The target was a DUF3081 domain-containing protein, or possibly one domain of it, with the sequence: MKHTLLRIANELNELILHSDARIECQFARHNDETFTVYLLHFDDRYELCISHLSISTNYSDEEAQEIYEQMKRVIAGEELINE

The starting binder was a nanobody, numbered here sequentially along its chain: QVQLQESGGGLVQAGGSLRLSCAASGNLGILRTAGWYRQAPGKERELVASIIDGELEYYADSVKGRFTISRDNAKNTVYLQMNSLKPEDTAVYYCAARYRFRIGGDPGRSVVKSYWGQGTQVTVSS

Backbone model:
Amino acid sequence: MKHTLLRIANELNELILHSDARIECQFARHNDETFTVYLLHFDDRYELCISHLSISTNYSDEEAQEIYEQMKRVIAGEELINE
Amino acid sequence: QVQLQESGGGLVQAGGSLRLSCAASGNLGILRTAGWYRQAPGKERELVASIIDGELEYYADSVKGRFTISRDNAKNTVYLQMNSLKPEDTAVYYCAARYRFRIGGDPGRSVVKSYWGQGTQVTVSS
């Protein structure tokens, strides 16, 4: 999972560079040696003007891929994060 | 069913500090996001800082390095420590939070609701 998450993080950063969406991507290492990629999306259509998605190294490959596909659609401006 | 109450606002000279508190009461769910917002006269409300999933912190560029958001889970209270205050920080500060609640009777159903405080005035004199 760590190798997959690193690939995802690198791909997200590349996508964000070419997007007009207000996005931050944060990559965090936790004390238990898990890693998490966070996608923050800023949009006034959210009640609190911010929402997020995350993928952690303790996720299954299937969960990670589903969330990654959603992250790509959000970065492309195709949908909002469901809360 | 959730009430948010801000406190700690007031008048302070430039360069000073204030600590805002946002106490939550009522039938609380699982906290998803909490944040501080501010609105100056004639301006739109802006997000100042947020805690996401109890761990991830976000700060607006205008306050990075000066403001710190934190949470005390035992007291159901979110704080904003504001240091090195500037006249441009003058605004009404609001806290807001989003909670997840289980819907009774239906296994696995939940709803997410957002709540806002009534605001506390912060005035920074030059």
């Amino acid at each position: 999972m760590k190798h997959t998450l690193l690939r995802i993080a690198n791909e997200l950063n590349e996508l964000i560079l070419h997007s007009d969406a207000r996005i931050e991507c944060q990559f965090a290492r936790h004390n238990d040696e898990t890693f998490t990629v966070y996608l923050l999306h800023f949009d006034d259509r959210y009640e609190l003007c911010i929402s997020h998605l995350s993928i952690s190294t303790n996720y299954s490959d299937e969960e990670a891929q589903e969330i990654y596909e959603q992250m790509k659609r959000v970065i492309a401006g195709e949908e909002l994060i469901n809360e | 069913q959730v009430q948010l109450q801000e406190s700690g606002g007031g008048l302070v000279q430039a360069g000073g500090s204030l600590r805002l508190s946002c106490a939550a009461s009522g039938n609380l769910g699982i906290l998803r996001t909490a944040g501080w917002y501010r609105q100056a006269p004639g301006k739109e409300r802006e997000l100042v800082a947020s805690i996401i999933d109890g761990e991830l912190e976000y700060y607006a560029d205008s306050v990075k390095g000066r403001f710190t958001i934190s949470r005390d889970n035992a007291k159901n209270t979110v704080y904003l420590q504001m240091n090195s205050l500037k006249p441009e920080d003058t605004a009404v500060y609001y806290c807001a939070a989003r909670y997840r609640f289980r819907i009774g009777g239906d296994p696995g159903r939940s709803v997410v609701k957002s709540y806002w405080g009534q605001g506390t005035q912060v005035t920074v004199s030059s």

The site lay mainly on the target's strands, where Tyr38, Leu40, Phe42 and Ile50 offered a nonpolar surface, accompanied by Glu24, Gln26, His30 and His52. Target loops added Glu47, Leu48 and Glu83. The binder met the strands largely with CDR2, and the loops with CDR1, CDR3 and its framework. Every structure and effect described here came from computation rather than measurement. Each mutant was compared with the template, the best design so far.

The first mutant had serine in place of Glu55, a CDR2 residue that only grazed the target's His30 and Tyr38. The mutation left the predicted interaction about as it was, and the template stayed. Serine was equally peripheral, which suggested that little depended on this side chain.

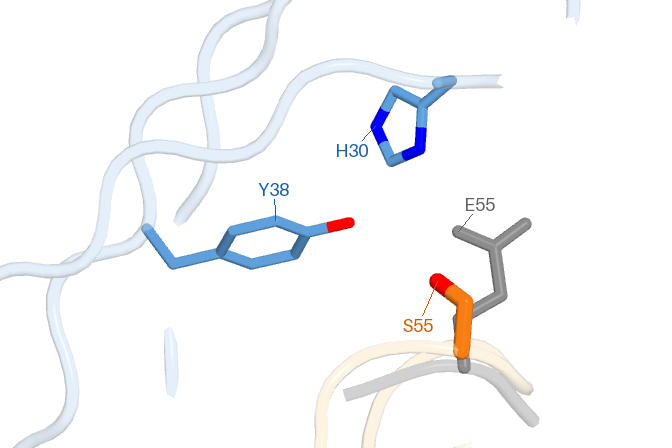
Serine in place of Glu55 near the target's His30 and Tyr38, with the old side chain gray, the new one orange and target residues blue. In every panel, a dashed line is a polar contact in that particular model; the text counts only contacts that most of the models share.

Next came glutamate in place of Leu56 and aspartate in place of Glu57, both in CDR2. Leu56 had rested on the target's Gln26, Tyr38 and Leu40, while Glu57 had brushed Gln26. Predicted affinity was greatly reduced. The binder shifted, and Glu56 kept only Tyr38. A charge probably suited this nonpolar patch poorly, although the two mutations were not separated.

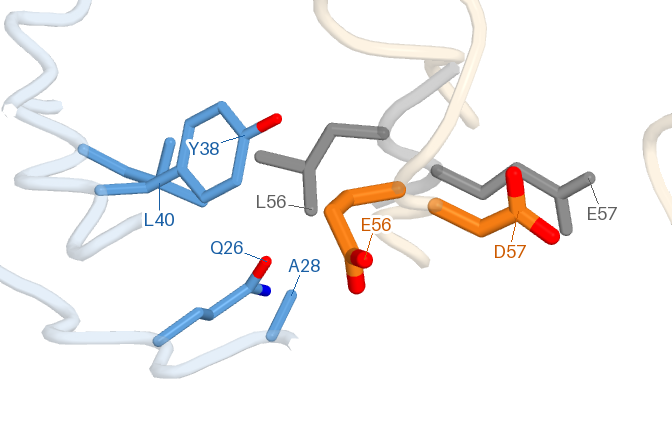
Glutamate at 56 and aspartate at 57, with the target's Gln26, Tyr38 and Leu40.

Histidine was tried in place of Arg98, a CDR3 residue that lay against the target's Leu48 and formed a salt bridge with its Glu83. Modelled affinity was neither clearly raised nor lowered, and the template was retained. Histidine kept the Leu48 contact but lost the salt bridge, so that charge pair appeared dispensable.

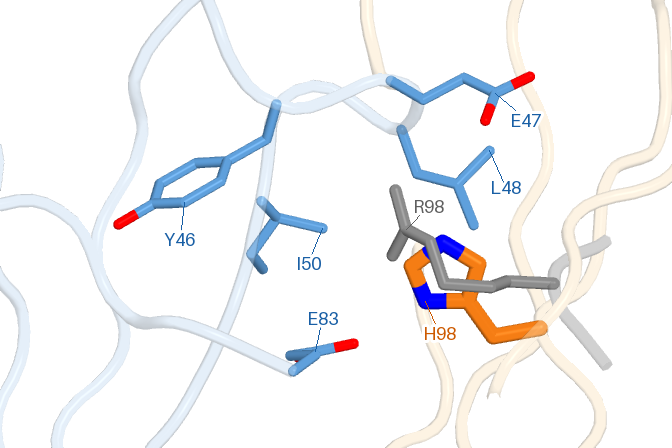
Histidine in place of Arg98, near the target's Leu48 and Glu83.

Another mutant combined threonine in place of Ile52 with aspartate in place of Tyr58. In CDR2, Ile52 had contacted the target's Leu40 and His52, and Tyr58 its Glu24, Leu40 and Phe42. This binder was expected to bind far worse than the template. No reliable docked arrangement emerged. Both mutations removed nonpolar surface, and aspartate could also have repelled Glu24, but their shares of the loss were unknown.

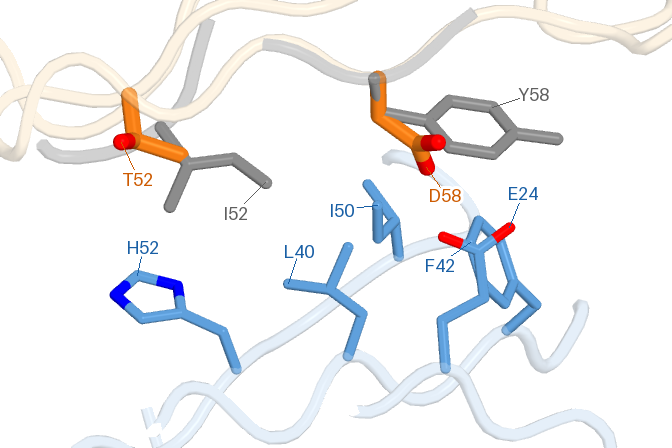
Threonine at 52 and aspartate at 58, superimposed on the template's pose beside the target's Glu24, Leu40, Phe42 and His52.

Asparagine in place of Asp53, which hydrogen-bonded from CDR2 to the target's His52, was paired with tyrosine in place of Arg98, the partner of the target's Leu48 and Glu83. The pair weakened the predicted interaction. Asn53 lay against the target's Tyr38 instead of bonding to His52. Tyr98 kept Leu48 and bonded to the backbone of the target's Glu47, but lost Glu83. Either mutation could have been responsible.

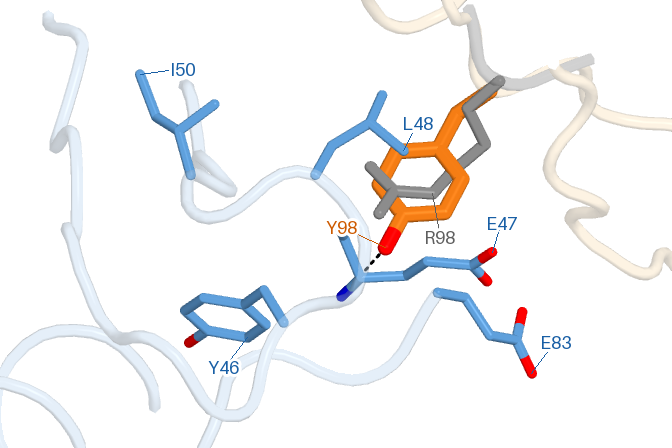
Tyrosine in place of Arg98 in the double mutant, with the target's Glu47, Leu48 and Glu83.

Histidine in place of Asp53, the partner of the target's His52, came with phenylalanine in place of Leu56, which covered the target's Gln26, Tyr38 and Leu40. Computed affinity fell. Phenylalanine retained all three neighbors, whereas His53 scarcely reached His52. The missing hydrogen bond was a plausible cause, though a poor fit of the larger ring could not be excluded.

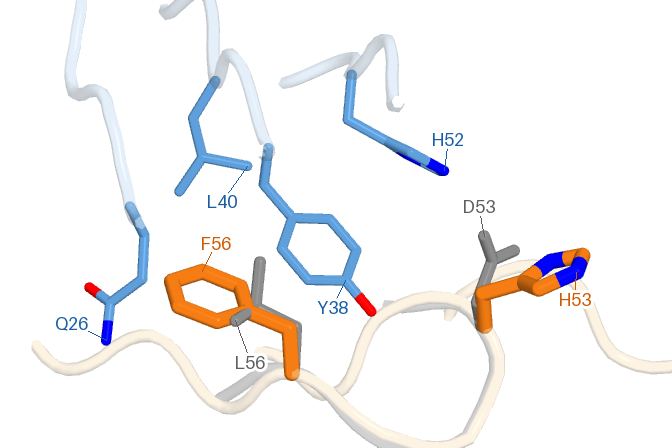
Histidine at 53 and phenylalanine at 56, with the target's Gln26, Tyr38, Leu40 and His52.

Valines were then put in place of Ala96 and Ala97, two residues at the base of CDR3 that had only skimmed the target's Leu48. Relative to the template, predicted affinity was lowered. Val96 now pressed on Leu48, but Val97 had no consistent partner, and the binder lost packing elsewhere against the target's Phe42, Glu47 and Leu48. The branched side chains may have disturbed its seating.

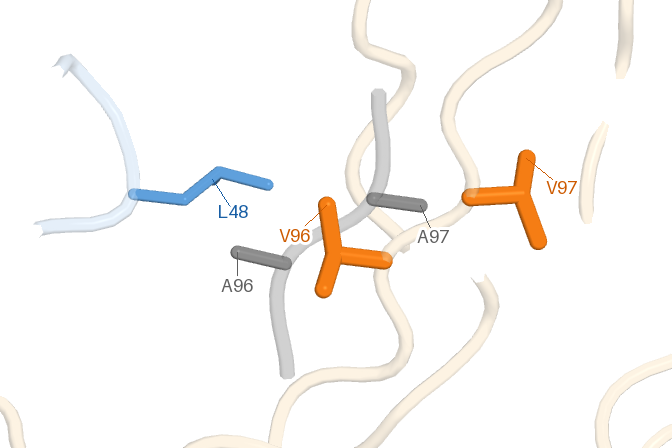
Valines in place of Ala96 and Ala97, beside the target's Leu48.

Tyrosine in place of Arg98 was also examined alone, again replacing the partner of the target's Leu48 and Glu83. The mutant was predicted to bind far worse. Tyr98 touched only Leu48. Since histidine had lost the same salt bridge harmlessly, the larger rigid ring was the likelier problem. The milder loss in the earlier pair might have reflected the backbone hydrogen bond formed there.

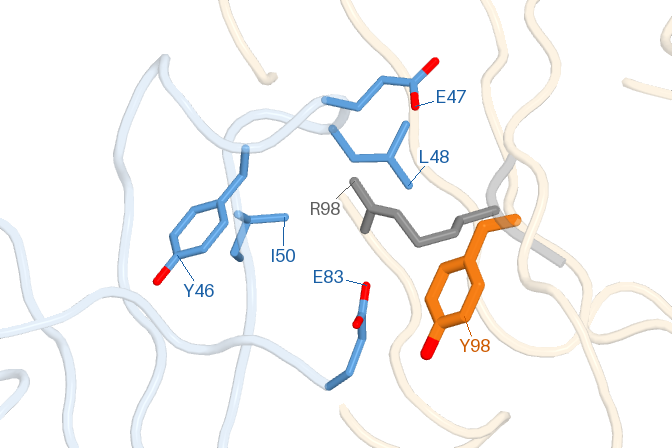
Tyrosine alone in place of Arg98, with the target's Glu47, Leu48 and Glu83.

The next mutant carried leucine in place of Thr33 in CDR1 and aspartate in place of Ser114 in CDR3. Both old residues had touched the target's Leu48, and Ser114 had also hydrogen-bonded to its Glu47. The mutations strengthened the predicted interaction, and this mutant became the template. Leu33 reached the target's Ile50, while Asp114 lay against Glu47 and Leu48 without the hydrogen bond. The binder's Arg32 gained a hydrogen bond to the target's His52 and a salt bridge to its Glu83. Better seating of CDR1 was a reasonable explanation, but neither mutation was tested alone.

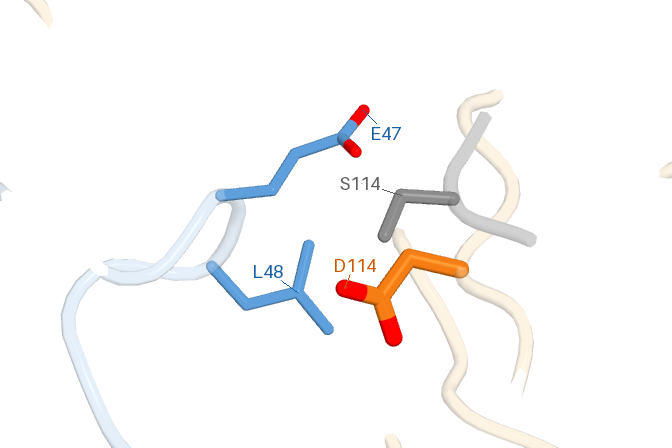
Aspartate in place of Ser114, beside the target's Glu47 and Leu48.

On this template, histidine in place of Arg32 was combined with serine in place of Tyr58. Arg32 had engaged the target's His52 and Glu83, and Tyr58 its Glu24 and Phe42. Expected affinity was reduced. His32 merely rested on His52, and the binder's Asp53 lost its bond to that residue. Ser58 hydrogen-bonded to Glu24 but left Phe42 uncovered. The polar and nonpolar losses could both have mattered.

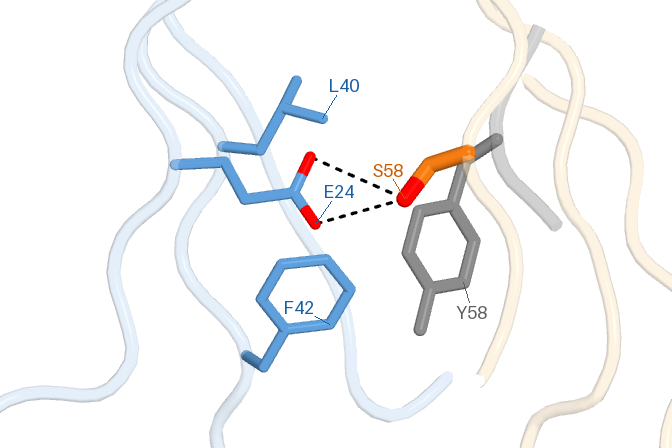
Serine in place of Tyr58, with the target's Glu24, Leu40 and Phe42.

Leucine was put in place of Asp114, which sat against the target's Glu47 and Leu48. Predicted affinity was sharply lowered. Leucine kept both neighbors, yet in CDR1 Arg32 lost the target's His52 and Glu83, and Leu33 its Ile50. A wholly nonpolar side chain here may have unsettled the binder's position.

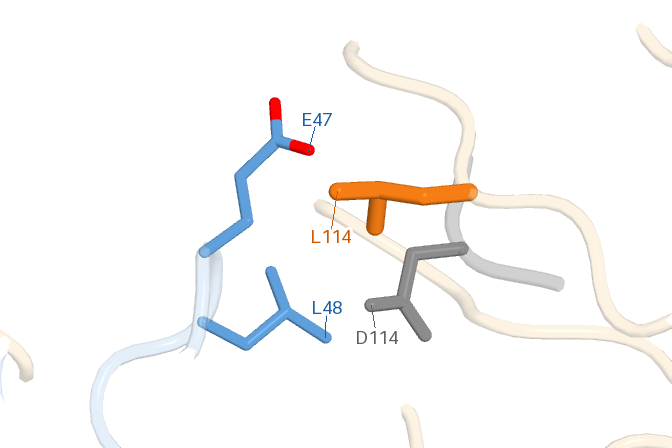
Leucine in place of Asp114, beside the target's Glu47 and Leu48.

Glutamate in place of Asp114 lengthened the acid beside the target's Glu47 and Leu48. The mutant was expected to bind like the template, which was kept. Both contacts remained, although the binder's Arg98 lost a hydrogen bond to the target's Ser51. The position apparently had room for an extra methylene group.

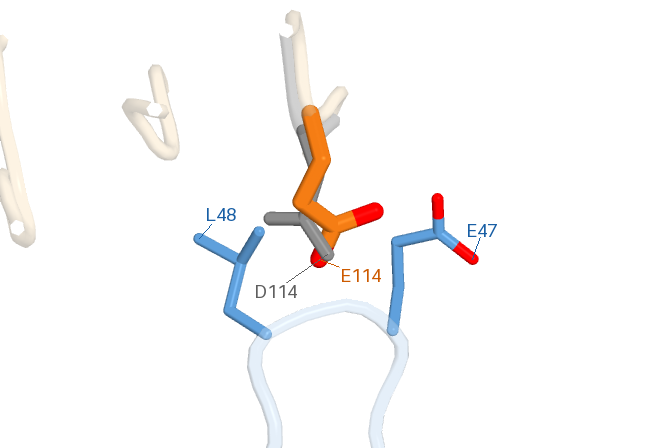
Glutamate in place of Asp114, beside the target's Glu47 and Leu48.

Lysine was tried in place of Ser50, a CDR2 residue in faint contact with the target's Ile50. It greatly weakened the predicted interaction. The binder could no longer be placed with confidence. A long, charged side chain probably could not fit against the nonpolar surface there, so even a residue making little contact could be constrained.

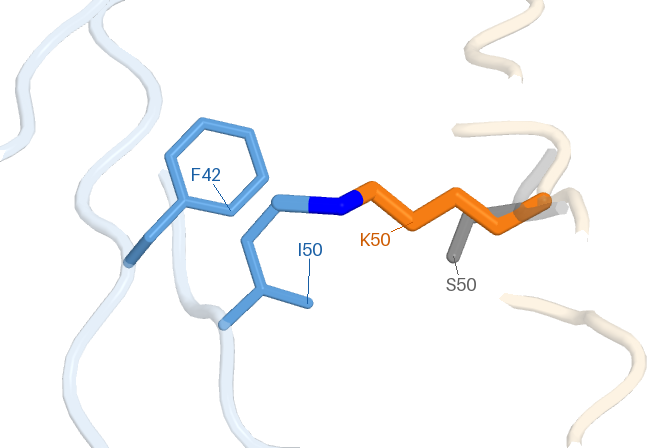
Lysine in place of Ser50, with the target's Phe42 and Ile50.

Asparagine in place of Asp53, which bonded to the target's His52, was now joined by tryptophan in place of Asp114, the neighbor of the target's Glu47 and Leu48. Modelled affinity declined. Trp114 kept both neighbors and hydrogen-bonded to Glu47, but Asn53 lost its bond, and Arg32 its salt bridge. Every mutant lacking Asp53 had fared worse, which suggested a role for it, although each carried a second mutation.

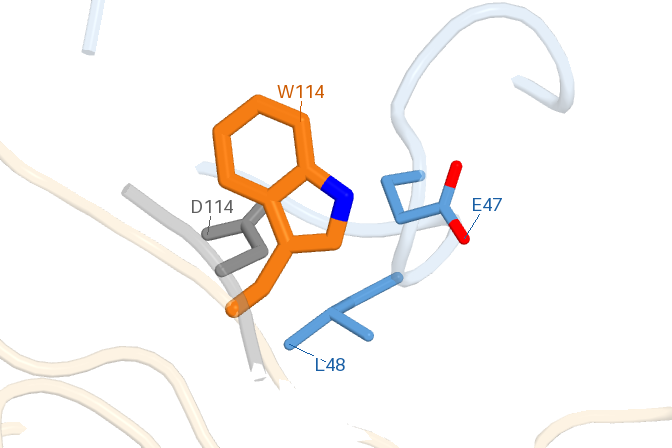
Tryptophan in place of Asp114, beside the target's Glu47 and Leu48.

Tyrosine in place of Asp114 brought a different ring to the target's Glu47 and Leu48. Predicted affinity was about level with that of the template, which stayed. Tyr114 held both contacts and hydrogen-bonded to the target's Glu83, perhaps offsetting the loss of Arg32's bonds to Glu83 and the target's His52. A polar group, rather than a negative charge, seemed to distinguish the tolerated residues from leucine.

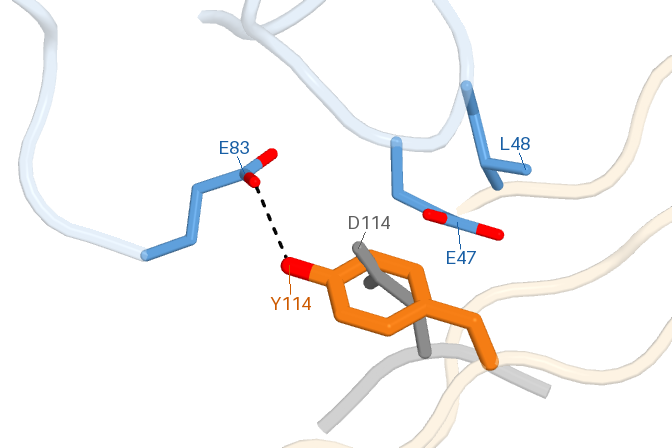
Tyrosine in place of Asp114, with the target's Glu47, Leu48 and Glu83.

Threonine was put in place of Val112, a CDR3 residue leaning on the target's Glu83. The mutant was predicted to bind much as the template did and was not adopted. Threonine made the same contact, probably because the two side chains are nearly the same shape.

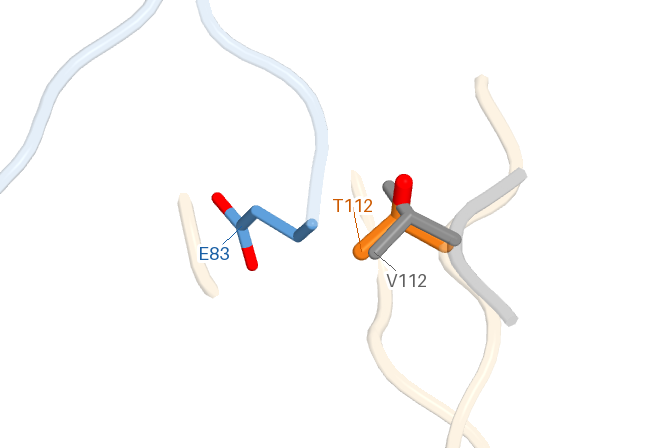
Threonine in place of Val112, beside the target's Glu83.

Threonine was also tried in place of Ser110, which lay in CDR3 without a lasting target contact. The computed interaction was essentially unaffected, and the template stood. Threonine found no partner either, as suited a position away from the interface.

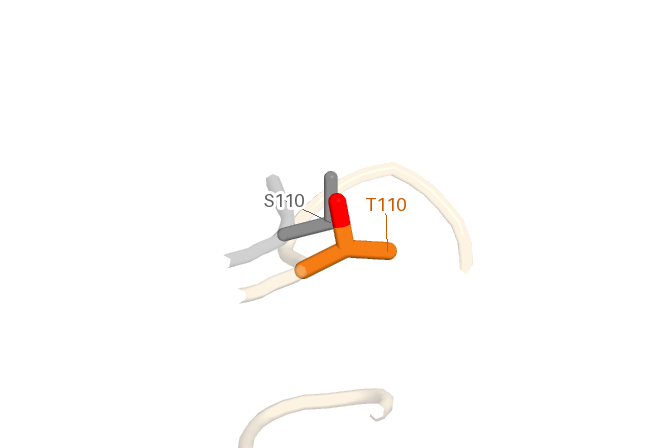
Threonine in place of Ser110, with no target residue near enough to be drawn.

Tryptophan was put in place of Tyr58, which rested on the target's Glu24 and Phe42. Predicted affinity improved, and this mutant became the template. Trp58 covered the target's Leu40 as well as Phe42 and hydrogen-bonded to Glu24. The indole probably succeeded by combining a broad nonpolar face with a hydrogen-bond donor, whereas serine had supplied only the bond.

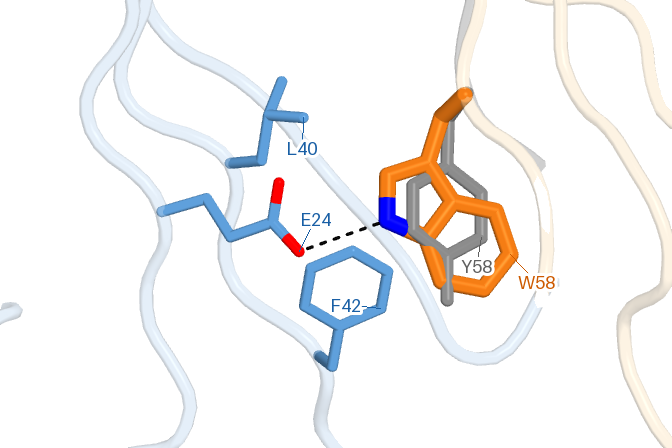
Tryptophan in place of Tyr58, with the target's Glu24, Leu40 and Phe42.

This was the best design overall, carrying Leu33, Trp58 and Asp114. It was predicted to bind far better than the starting nanobody, through a confidently modelled interface.

Its sequence was: QVQLQESGGGLVQAGGSLRLSCAASGNLGILRLAGWYRQAPGKERELVASIIDGELEWYADSVKGRFTISRDNAKNTVYLQMNSLKPEDTAVYYCAARYRFRIGGDPGRSVVKDYWGQGTQVTVSS

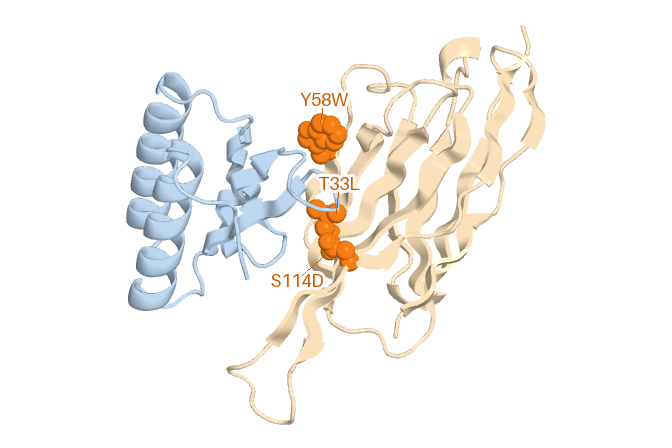
The final complex, with the target pale blue, the binder pale orange and the mutated side chains as orange spheres.

Taken together, the predictions favored nonpolar cover for the target's strands: binder Ile52 and Leu56 over Tyr38 and Leu40, Leu33 and Leu47 on Ile50, and Trp58 spanning Leu40 and Phe42 while bonding to Glu24. They favored polar partners for the target's His52, supplied by Asp53 and Arg32, the latter also reaching Glu83. Around the target's Leu48, the framework residues Tyr37 and Trp116 remained in contact, though neither was varied. There the binder did best with arginine or histidine at 98 and aspartate, glutamate or tyrosine at 114. Positions 55, 110 and 112 tolerated the small polar residues tried.

The predictions argued against lysine at binder position 50, tyrosine at 98 and leucine at 114. Less certainly, because the evidence came from paired mutations, they discouraged replacing Asp53, enlarging Ala96 and Ala97, or putting small polar or acidic residues at 52, 56 and 58.